A minibinder against a TfoX/Sxy family protein

The target is a TfoX/Sxy family protein from Pseudomonadota.

Target sequence: MPRDPDAFSPGLVAALRHALDSRSDVEERQMFGCLCFMVDAKICLGVKREELLVRLPPARHDEFAEQPGVRELSPQGGMQGYFFIEPDGYARREQWEFWLGEALAYNPQARASPKRKPRAVRIDSED

Starting binder sequence: GLLDGVEVTEEERDTLEDMLEEVLEQVEGKPPSRVARVAASFARGHKAFGASRPALVVVRELYEEAKKRSPYRAFVLKNIRNNLEAIVEEERLQ

This is the structural model for those sequences.
Amino acid sequence: MPRDPDAFSPGLVAALRHALDSRSDVEERQMFGCLCFMVDAKICLGVKREELLVRLPPARHDEFAEQPGVRELSPQGGMQGYFFIEPDGYARREQWEFWLGEALAYNPQARASPKRKPRAVRIDSED
Amino acid sequence: GLLDGVEVTEEERDTLEDMLEEVLEQVEGKPPSRVARVAASFARGHKAFGASRPALVVVRELYEEAKKRSPYRAFVLKNIRNNLEAIVEEERLQ
């Protein structure tokens, strides 16, 4: 396998960890070649090389696609609401706060498999 | 075979299944040409995501299951499978 010294931009990873540090429902998972930040056991944000992965409301897909630095994963449908954001699209504080804010706001509404919910603490109540 | 050595984690499988359910909802009631276009776009999105081979593993399994009980679901999954197979073959030849 060819060496890839920046498979996940260290700066971008550090920025996401810092932004999410106060939450107790965040897990990091490597999936599909991305470092995914799962929030409430659902894909929310991620990193692939220098690009920021965001999961946003599908109903507003076309609105987000108009933003600078946006690369649609599935331009003709199929993965609505998923985008990679190039550095020019998140380099400014307002851009960064916009993407994180939108992804975190959508996350409670995002579809999840029951298998991916945080495990409830098992309660041994009797026998 | 084409997918020898490909491992799909439970989390990746669950994620792919969720995405596939969203596709099925998106194409519900649409003509076959729209289904084909969305299926092709979904498959290409997984190439861009770096997930073409894991996606093909899961879609093949789901297609075989759907053939038994759900002609519509099978039709959508077949379109996705065919597109992913073409993508994975292209990647192998490069």

Every structure and effect described here is computed, not measured.

Our model suggests that the paired binder edits Glu11→Arg and Phe42→Gly severely hinder recognition of the target. In the parent, meaning the best design so far, Glu11 in helix 1 forms a salt bridge with target Arg29, although it also lies near the like-charged target Glu27. Binder Phe42 in helix 2 rests against target Gly78 and Met79. The variant cannot be placed reliably on the target. Reversing the charge beside Arg29, removing the ring, or both could be responsible, and neither edit is kept.

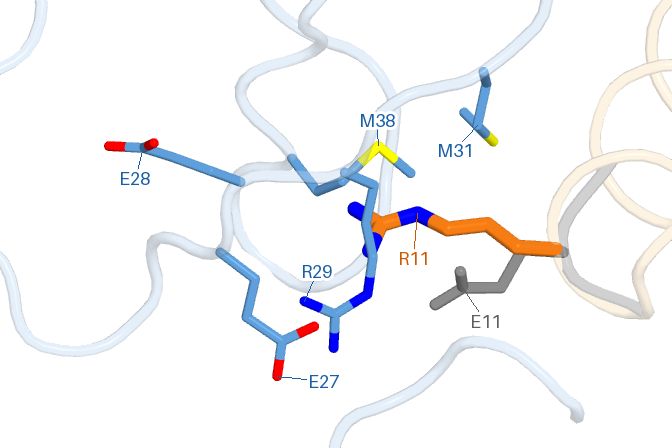
Glu11→Arg overlaid on the parent's pose, with the old side chain in gray, the new one in orange and target residues, including Glu27 and Arg29, in blue. Dashes in these pictures mark polar contacts in a single prediction; the text goes by what most predictions agree on, which may be fewer bonds.

The binder bearing Phe42→Ile is predicted to engage the target more tightly than the parent does. Isoleucine meets target Gly78 and Met79 just as phenylalanine does, while binder Thr15 loses touch with target Phe32. A compact, branched side chain may fit this loop more comfortably, but the contacts alone do not explain the gain. This variant becomes the parent.

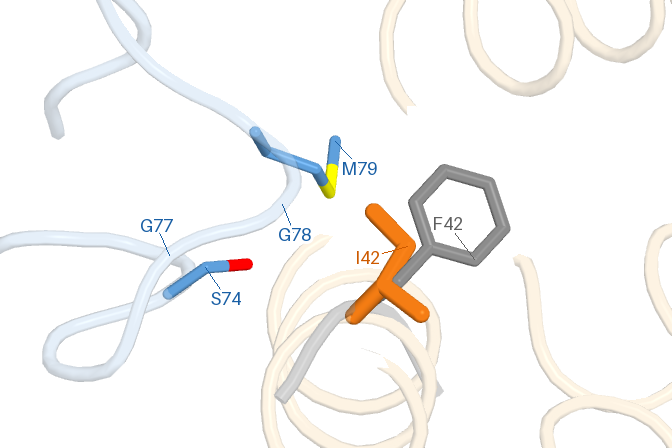
Phe42→Ile beside target Ser74, Gly77, Gly78 and Met79.

If Leu16→Ala goes ahead, the parent is expected to be the better binder by far. Leu16, in helix 1, leans against the ring of target Phe32, and with alanine there no dependable binding geometry emerges. A methyl group is probably too short to maintain this hydrophobic contact, and leucine stays.

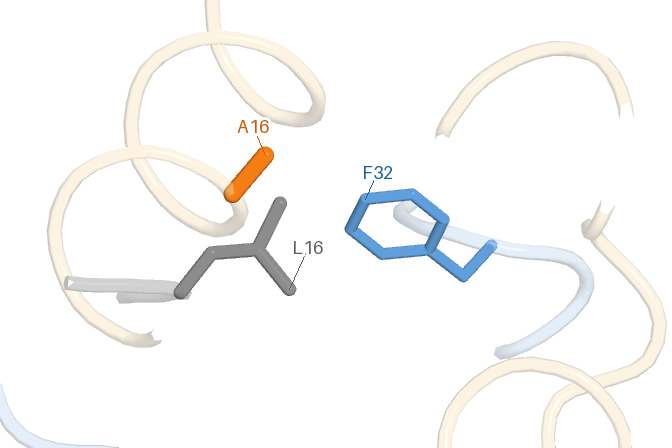
Leu16→Ala beside target Phe32.

In simulations of the complex, the variant with Glu12→His and Phe49→Tyr is predicted to bind far less favorably than the parent. Binder Glu12 lies along target Met31 and Phe32, while binder Phe49, in helix 2, occupies a hydrophobic patch formed by target Phe32, Cys34, Leu53, Leu73 and Met79. One edit removes a negative charge and the other brings a hydroxyl to a nonpolar surface. The variant's position is uncertain, and this pairing cannot separate the two effects. Both edits are dropped.

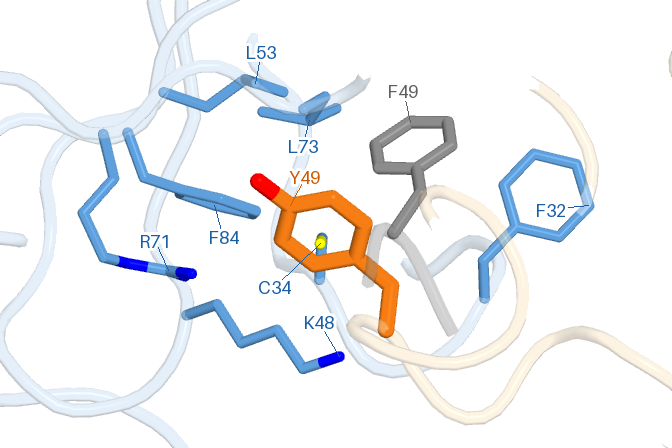
Phe49→Tyr overlaid on the parent's pose, near target Phe32, Cys34, Leu53, Leu73 and Phe84.

Our model suggests that Gly45→Lys greatly hinders recognition of the target. Gly45, in helix 2, comes close enough to target Leu73 for their backbones to share a hydrogen bond. The lysine variant finds no convincing placement, plausibly because so close an approach leaves no room for a long, charged side chain. Glycine is retained.

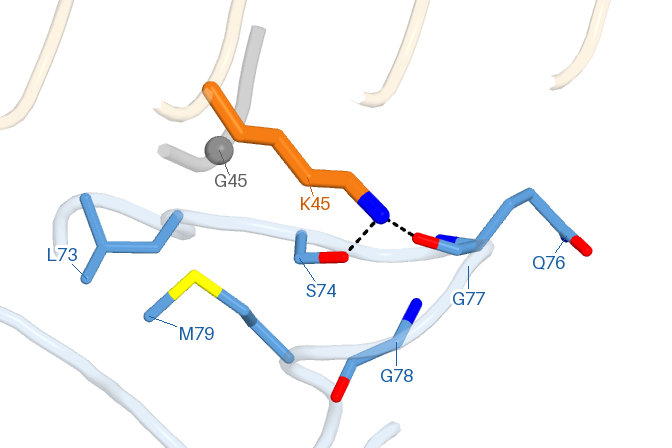
Gly45→Lys beside target Leu73, Ser74 and Met79.

The binder bearing Phe49→Gln is predicted to engage the target much less tightly than the parent does. A polar amide replaces the ring that contacts target Phe32, Leu53, Leu73 and their neighbors, and the complex is no longer well defined. Burying an amide costs it its hydrogen bonds to water, which this patch probably cannot replace. The parent stands.

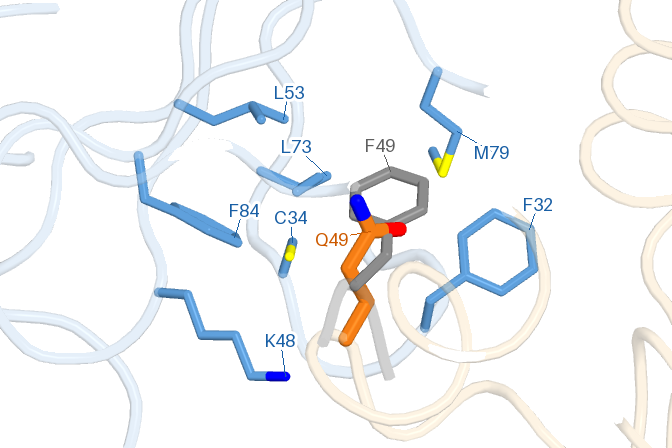
Phe49→Gln overlaid on the parent's pose, near target Phe32, Leu53, Leu73 and Met79.

If Glu21→Trp and Gly45→Leu go ahead, the parent is expected to remain much the better binder. Binder Glu21 only grazes target Arg111, whereas Gly45 makes the backbone hydrogen bond to target Leu73. No trustworthy arrangement is found for the variant. Crowding at position 45 would agree with the lysine result, though the tryptophan may also contribute. Neither edit is carried forward.

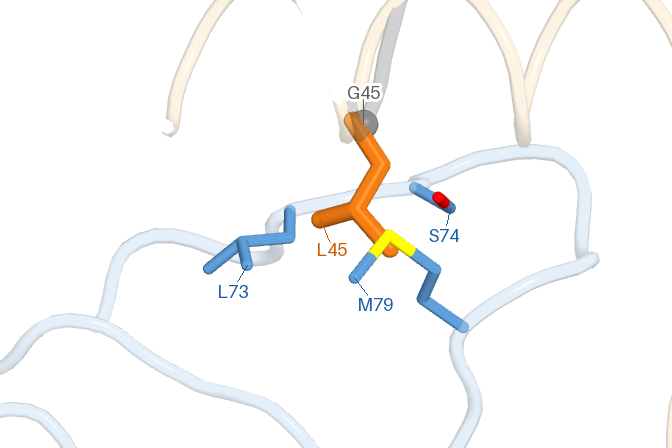
Gly45→Leu overlaid on the parent's pose, near target Leu73, Ser74 and Met79.

In simulations of the complex, the Asp18→His variant is predicted to bind less favorably than the parent. Asp18, in helix 1, touches target Arg111 and hydrogen-bonds to both the backbone and the side chain of target Ser113. Histidine still touches both residues and reaches target Pro114, but it trades the bonds to Ser113 for a bond to the Arg111 backbone. Binder Glu22 also loses contact with Arg111. The small carboxylate appears better matched to this loop, and aspartate stays.

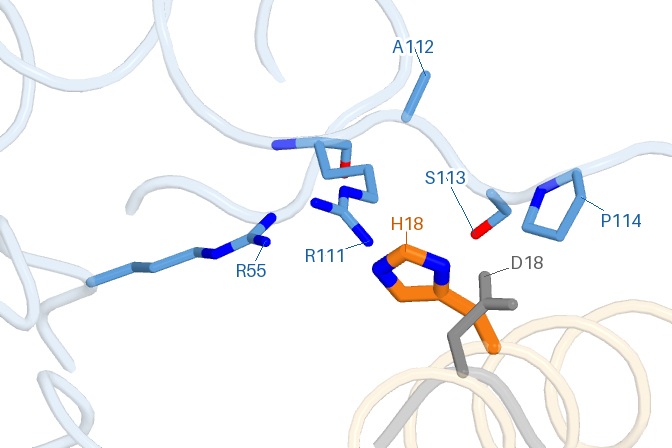
Asp18→His beside target Arg111, Ala112, Ser113 and Pro114.

Our model suggests that Phe49→Tyr on its own strongly hinders recognition of the target. The parent's contacts with the patch around target Leu53 and Leu73 give way to an unresolved complex. An added hydroxyl is thus enough for a large predicted loss without any edit at binder position 12, presumably because the site accepts neither its polarity nor its extra length. The edit is set aside.

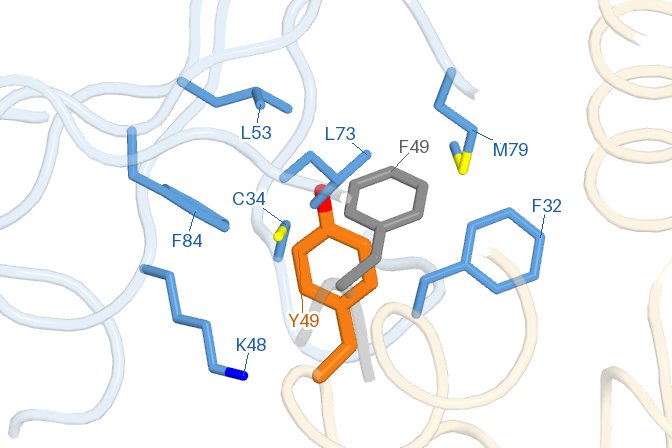
Phe49→Tyr among target Phe32, Cys34, Leu53, Leu73, Met79 and Phe84.

The binder bearing Phe49→Glu is predicted to engage the target far less tightly than the parent does. A carboxylate takes the place of the ring in the hydrophobic patch, and the variant has no clear binding mode. Target Lys48 is nearby, but any attraction to it seems too little to repay the cost of burying a charge. The parent is unchanged.

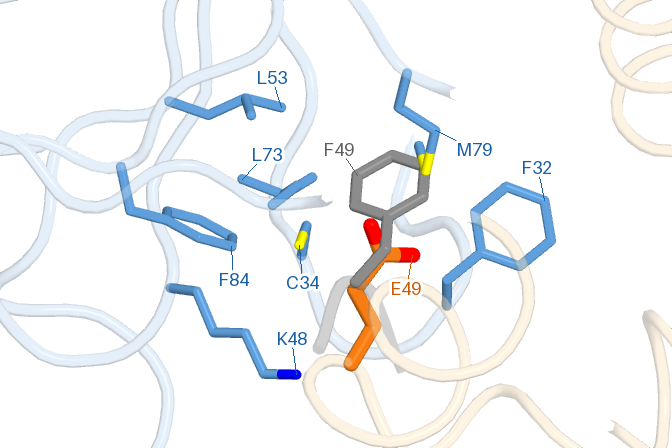
Phe49→Glu overlaid on the parent's pose, near target Phe32, Lys48, Leu53 and Leu73.

If Ala51→Trp goes ahead, the parent is expected to be the better binder by a wide margin. Ala51, in helix 3, sits against target Phe32, the same ring that binder Leu16 touches. The variant cannot be positioned with any certainty, which suggests that a broad, rigid indole does not fit in this corner. Alanine is kept.

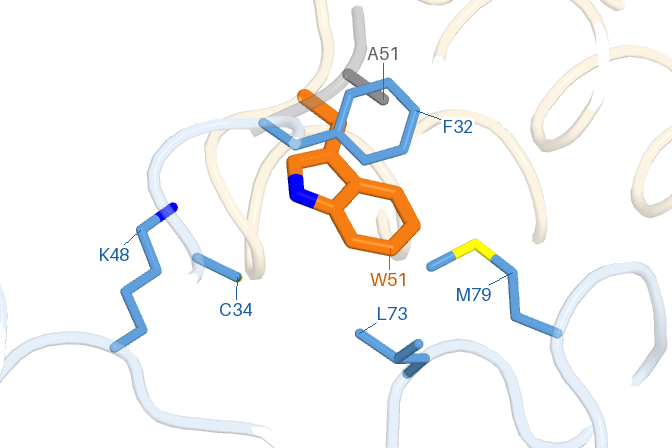
Ala51→Trp near target Phe32, Cys34, Lys48, Leu73 and Met79.

In simulations of the complex, the Leu16→Phe variant is predicted to bind much less favorably than the parent. Leucine's contact with target Phe32 is not replaced by any credible ring-to-ring arrangement, since the binder's whole placement becomes doubtful. With both alanine and phenylalanine faring badly, position 16 seems to depend on size and shape as well as hydrophobicity. Leucine again stays.

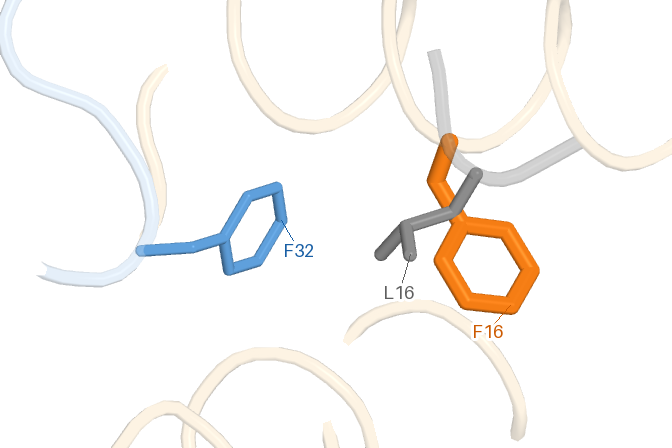
Leu16→Phe beside target Phe32.

Our model suggests that Met19→Leu together with Glu22→Tyr sharply hinders recognition of the target. In the parent's helix 1, Met19 nestles against target Met79 and Tyr82, and Glu22 forms a salt bridge with target Arg55 while touching target Arg111. The variant yields no reliable complex. Tyrosine cannot preserve the salt bridge, and branched leucine may fit less well than flexible methionine, but the effects cannot be told apart. Both edits are discarded.

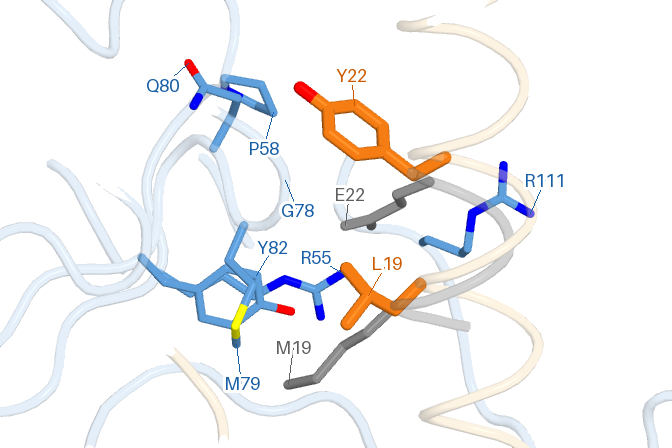
Met19→Leu and Glu22→Tyr overlaid on the parent's pose, near target Arg55, Met79, Tyr82 and Arg111.

The binder bearing Ala51→Met is predicted to engage the target about as tightly as the parent does. Methionine keeps the contact with target Phe32, which binder Thr15 also regains. Elsewhere, binder Glu11 is no longer close to target Glu27, and binder Asp18 loses touch with target Arg111. A flexible chain can apparently adapt where tryptophan cannot, but it brings no clear benefit and is not adopted.

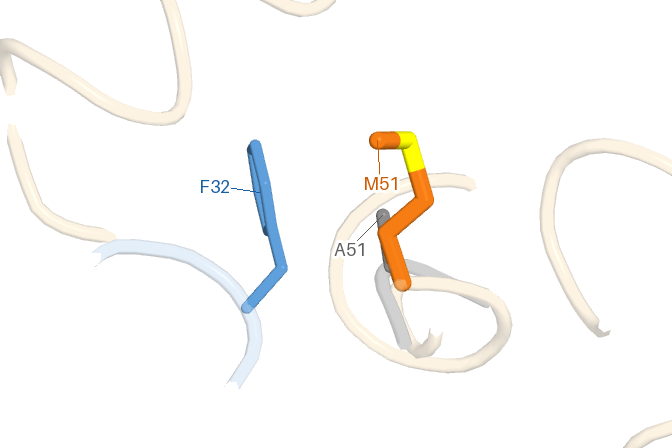
Ala51→Met beside target Phe32.

If Gln26→His and Phe49→Leu go ahead, the parent is expected to be far outperformed as a binder. His26, in helix 1, preserves glutamine's hydrogen bond to the backbone of target Gly78 and adds close contact with target Gly78 and Gln80. Leu49 stays against target Leu53 and Leu73, gives up target Phe32, Cys34 and Met79, and forms a backbone-to-backbone hydrogen bond with target Gly33.

The adjustments spread along the interface. Binder Thr15 now touches target Met31 and Phe32, and binder Glu22 hydrogen-bonds to target Tyr82. Binder Met19 loses contact with target Met79, and binder Ser41 loses its bond to the backbone of target Gly77. Unlike glutamine, glutamate and tyrosine, leucine keeps position 49 wholly nonpolar, and its smaller size may let the backbones draw closer. Neither edit is tested alone, however, so the gain belongs to the pair, and both pass into the new parent.

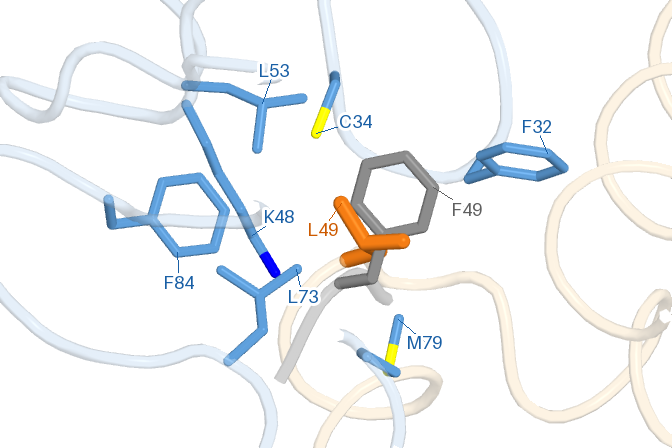
Phe49→Leu among target Phe32, Cys34, Leu53, Leu73, Met79 and Phe84.

In simulations of the complex, the Val23→Ala variant is predicted to bind more favorably than the parent. Val23, in helix 1, touches target Gly78 and Met79. Alanine keeps only the contact with Gly78, while binder His26 now reaches target Gly77. Trimming the side chain probably lets this glycine-rich loop settle closer to the helix. The variant becomes the parent.

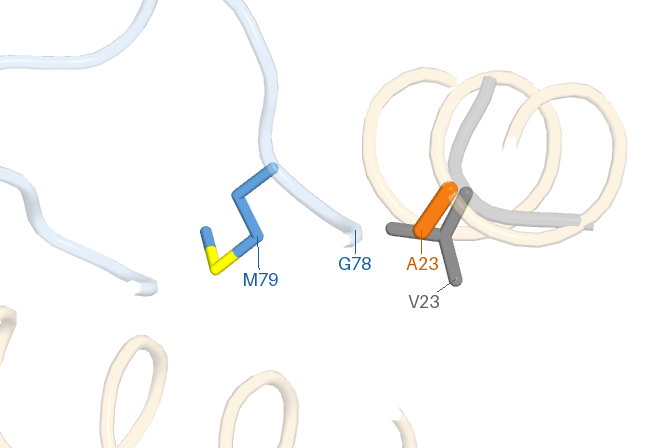
Val23→Ala beside target Gly78 and Met79.

Our model suggests that Ala23→Leu greatly hinders recognition of the target. Leucine contacts target Met79 instead of Gly78, and binder His26 loses target Gly77. Binder Glu22 switches its hydrogen bond from target Tyr82 to target Tyr106, and binder Glu12 loses its bond to the backbone of target Phe32, although binder Leu49 gains contact with that residue. The preference for alanine over both valine and leucine suggests that bulk here wedges the helix away from the loop and disturbs contacts farther off. Alanine stays.

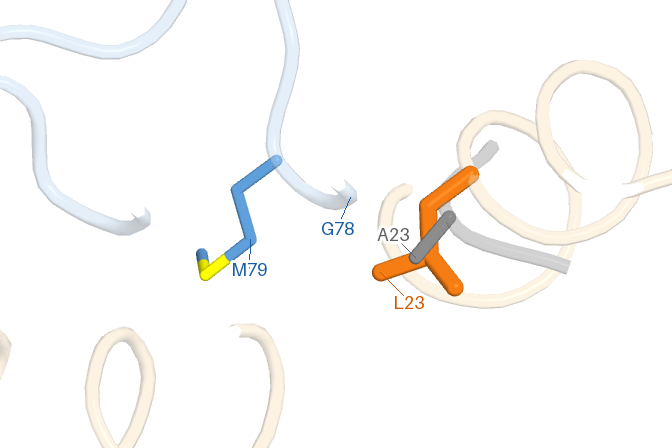
Ala23→Leu beside target Gly78 and Met79.

The best design overall carries Val23→Ala, Gln26→His, Phe42→Ile and Phe49→Leu. It is predicted to bind far better than the starting design, with a confidently modelled interface.

Final binder sequence: GLLDGVEVTEEERDTLEDMLEEALEHVEGKPPSRVARVAASIARGHKALGASRPALVVVRELYEEAKKRSPYRAFVLKNIRNNLEAIVEEERLQ

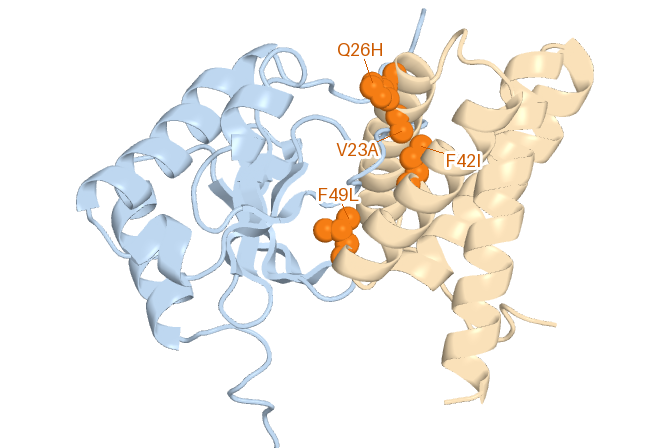
The whole final complex, with the target in pale blue, the binder in pale orange and the side chains that differ from the start as orange spheres.

The predictions favor a binder that meets this target's hydrophobic surface with nonpolar side chains of carefully matched size. Binder position 49, which faces target Leu53, Leu73 and Phe84 in the final design, accepts phenylalanine or, alongside His26, leucine, while glutamine, glutamate and tyrosine are strongly disfavored. Against target Phe32, position 16 favors leucine over both alanine and phenylalanine, and position 51 takes alanine or methionine but not tryptophan.

Along the target stretch from Leu73 to Gln80, the predictions favor a close approach: glycine at binder position 45, alanine at 23, isoleucine at 42 and, at 26, a side chain such as histidine that can hydrogen-bond to the loop's backbone. Added bulk at 23 or 45 is best avoided. Among the polar contacts, aspartate at 18 is preferred to histidine beside target Ser113. Binder Glu11 and Glu22 form salt bridges with target Arg29 and Arg55, respectively, and appear worth keeping, though the evidence for each comes only from paired edits.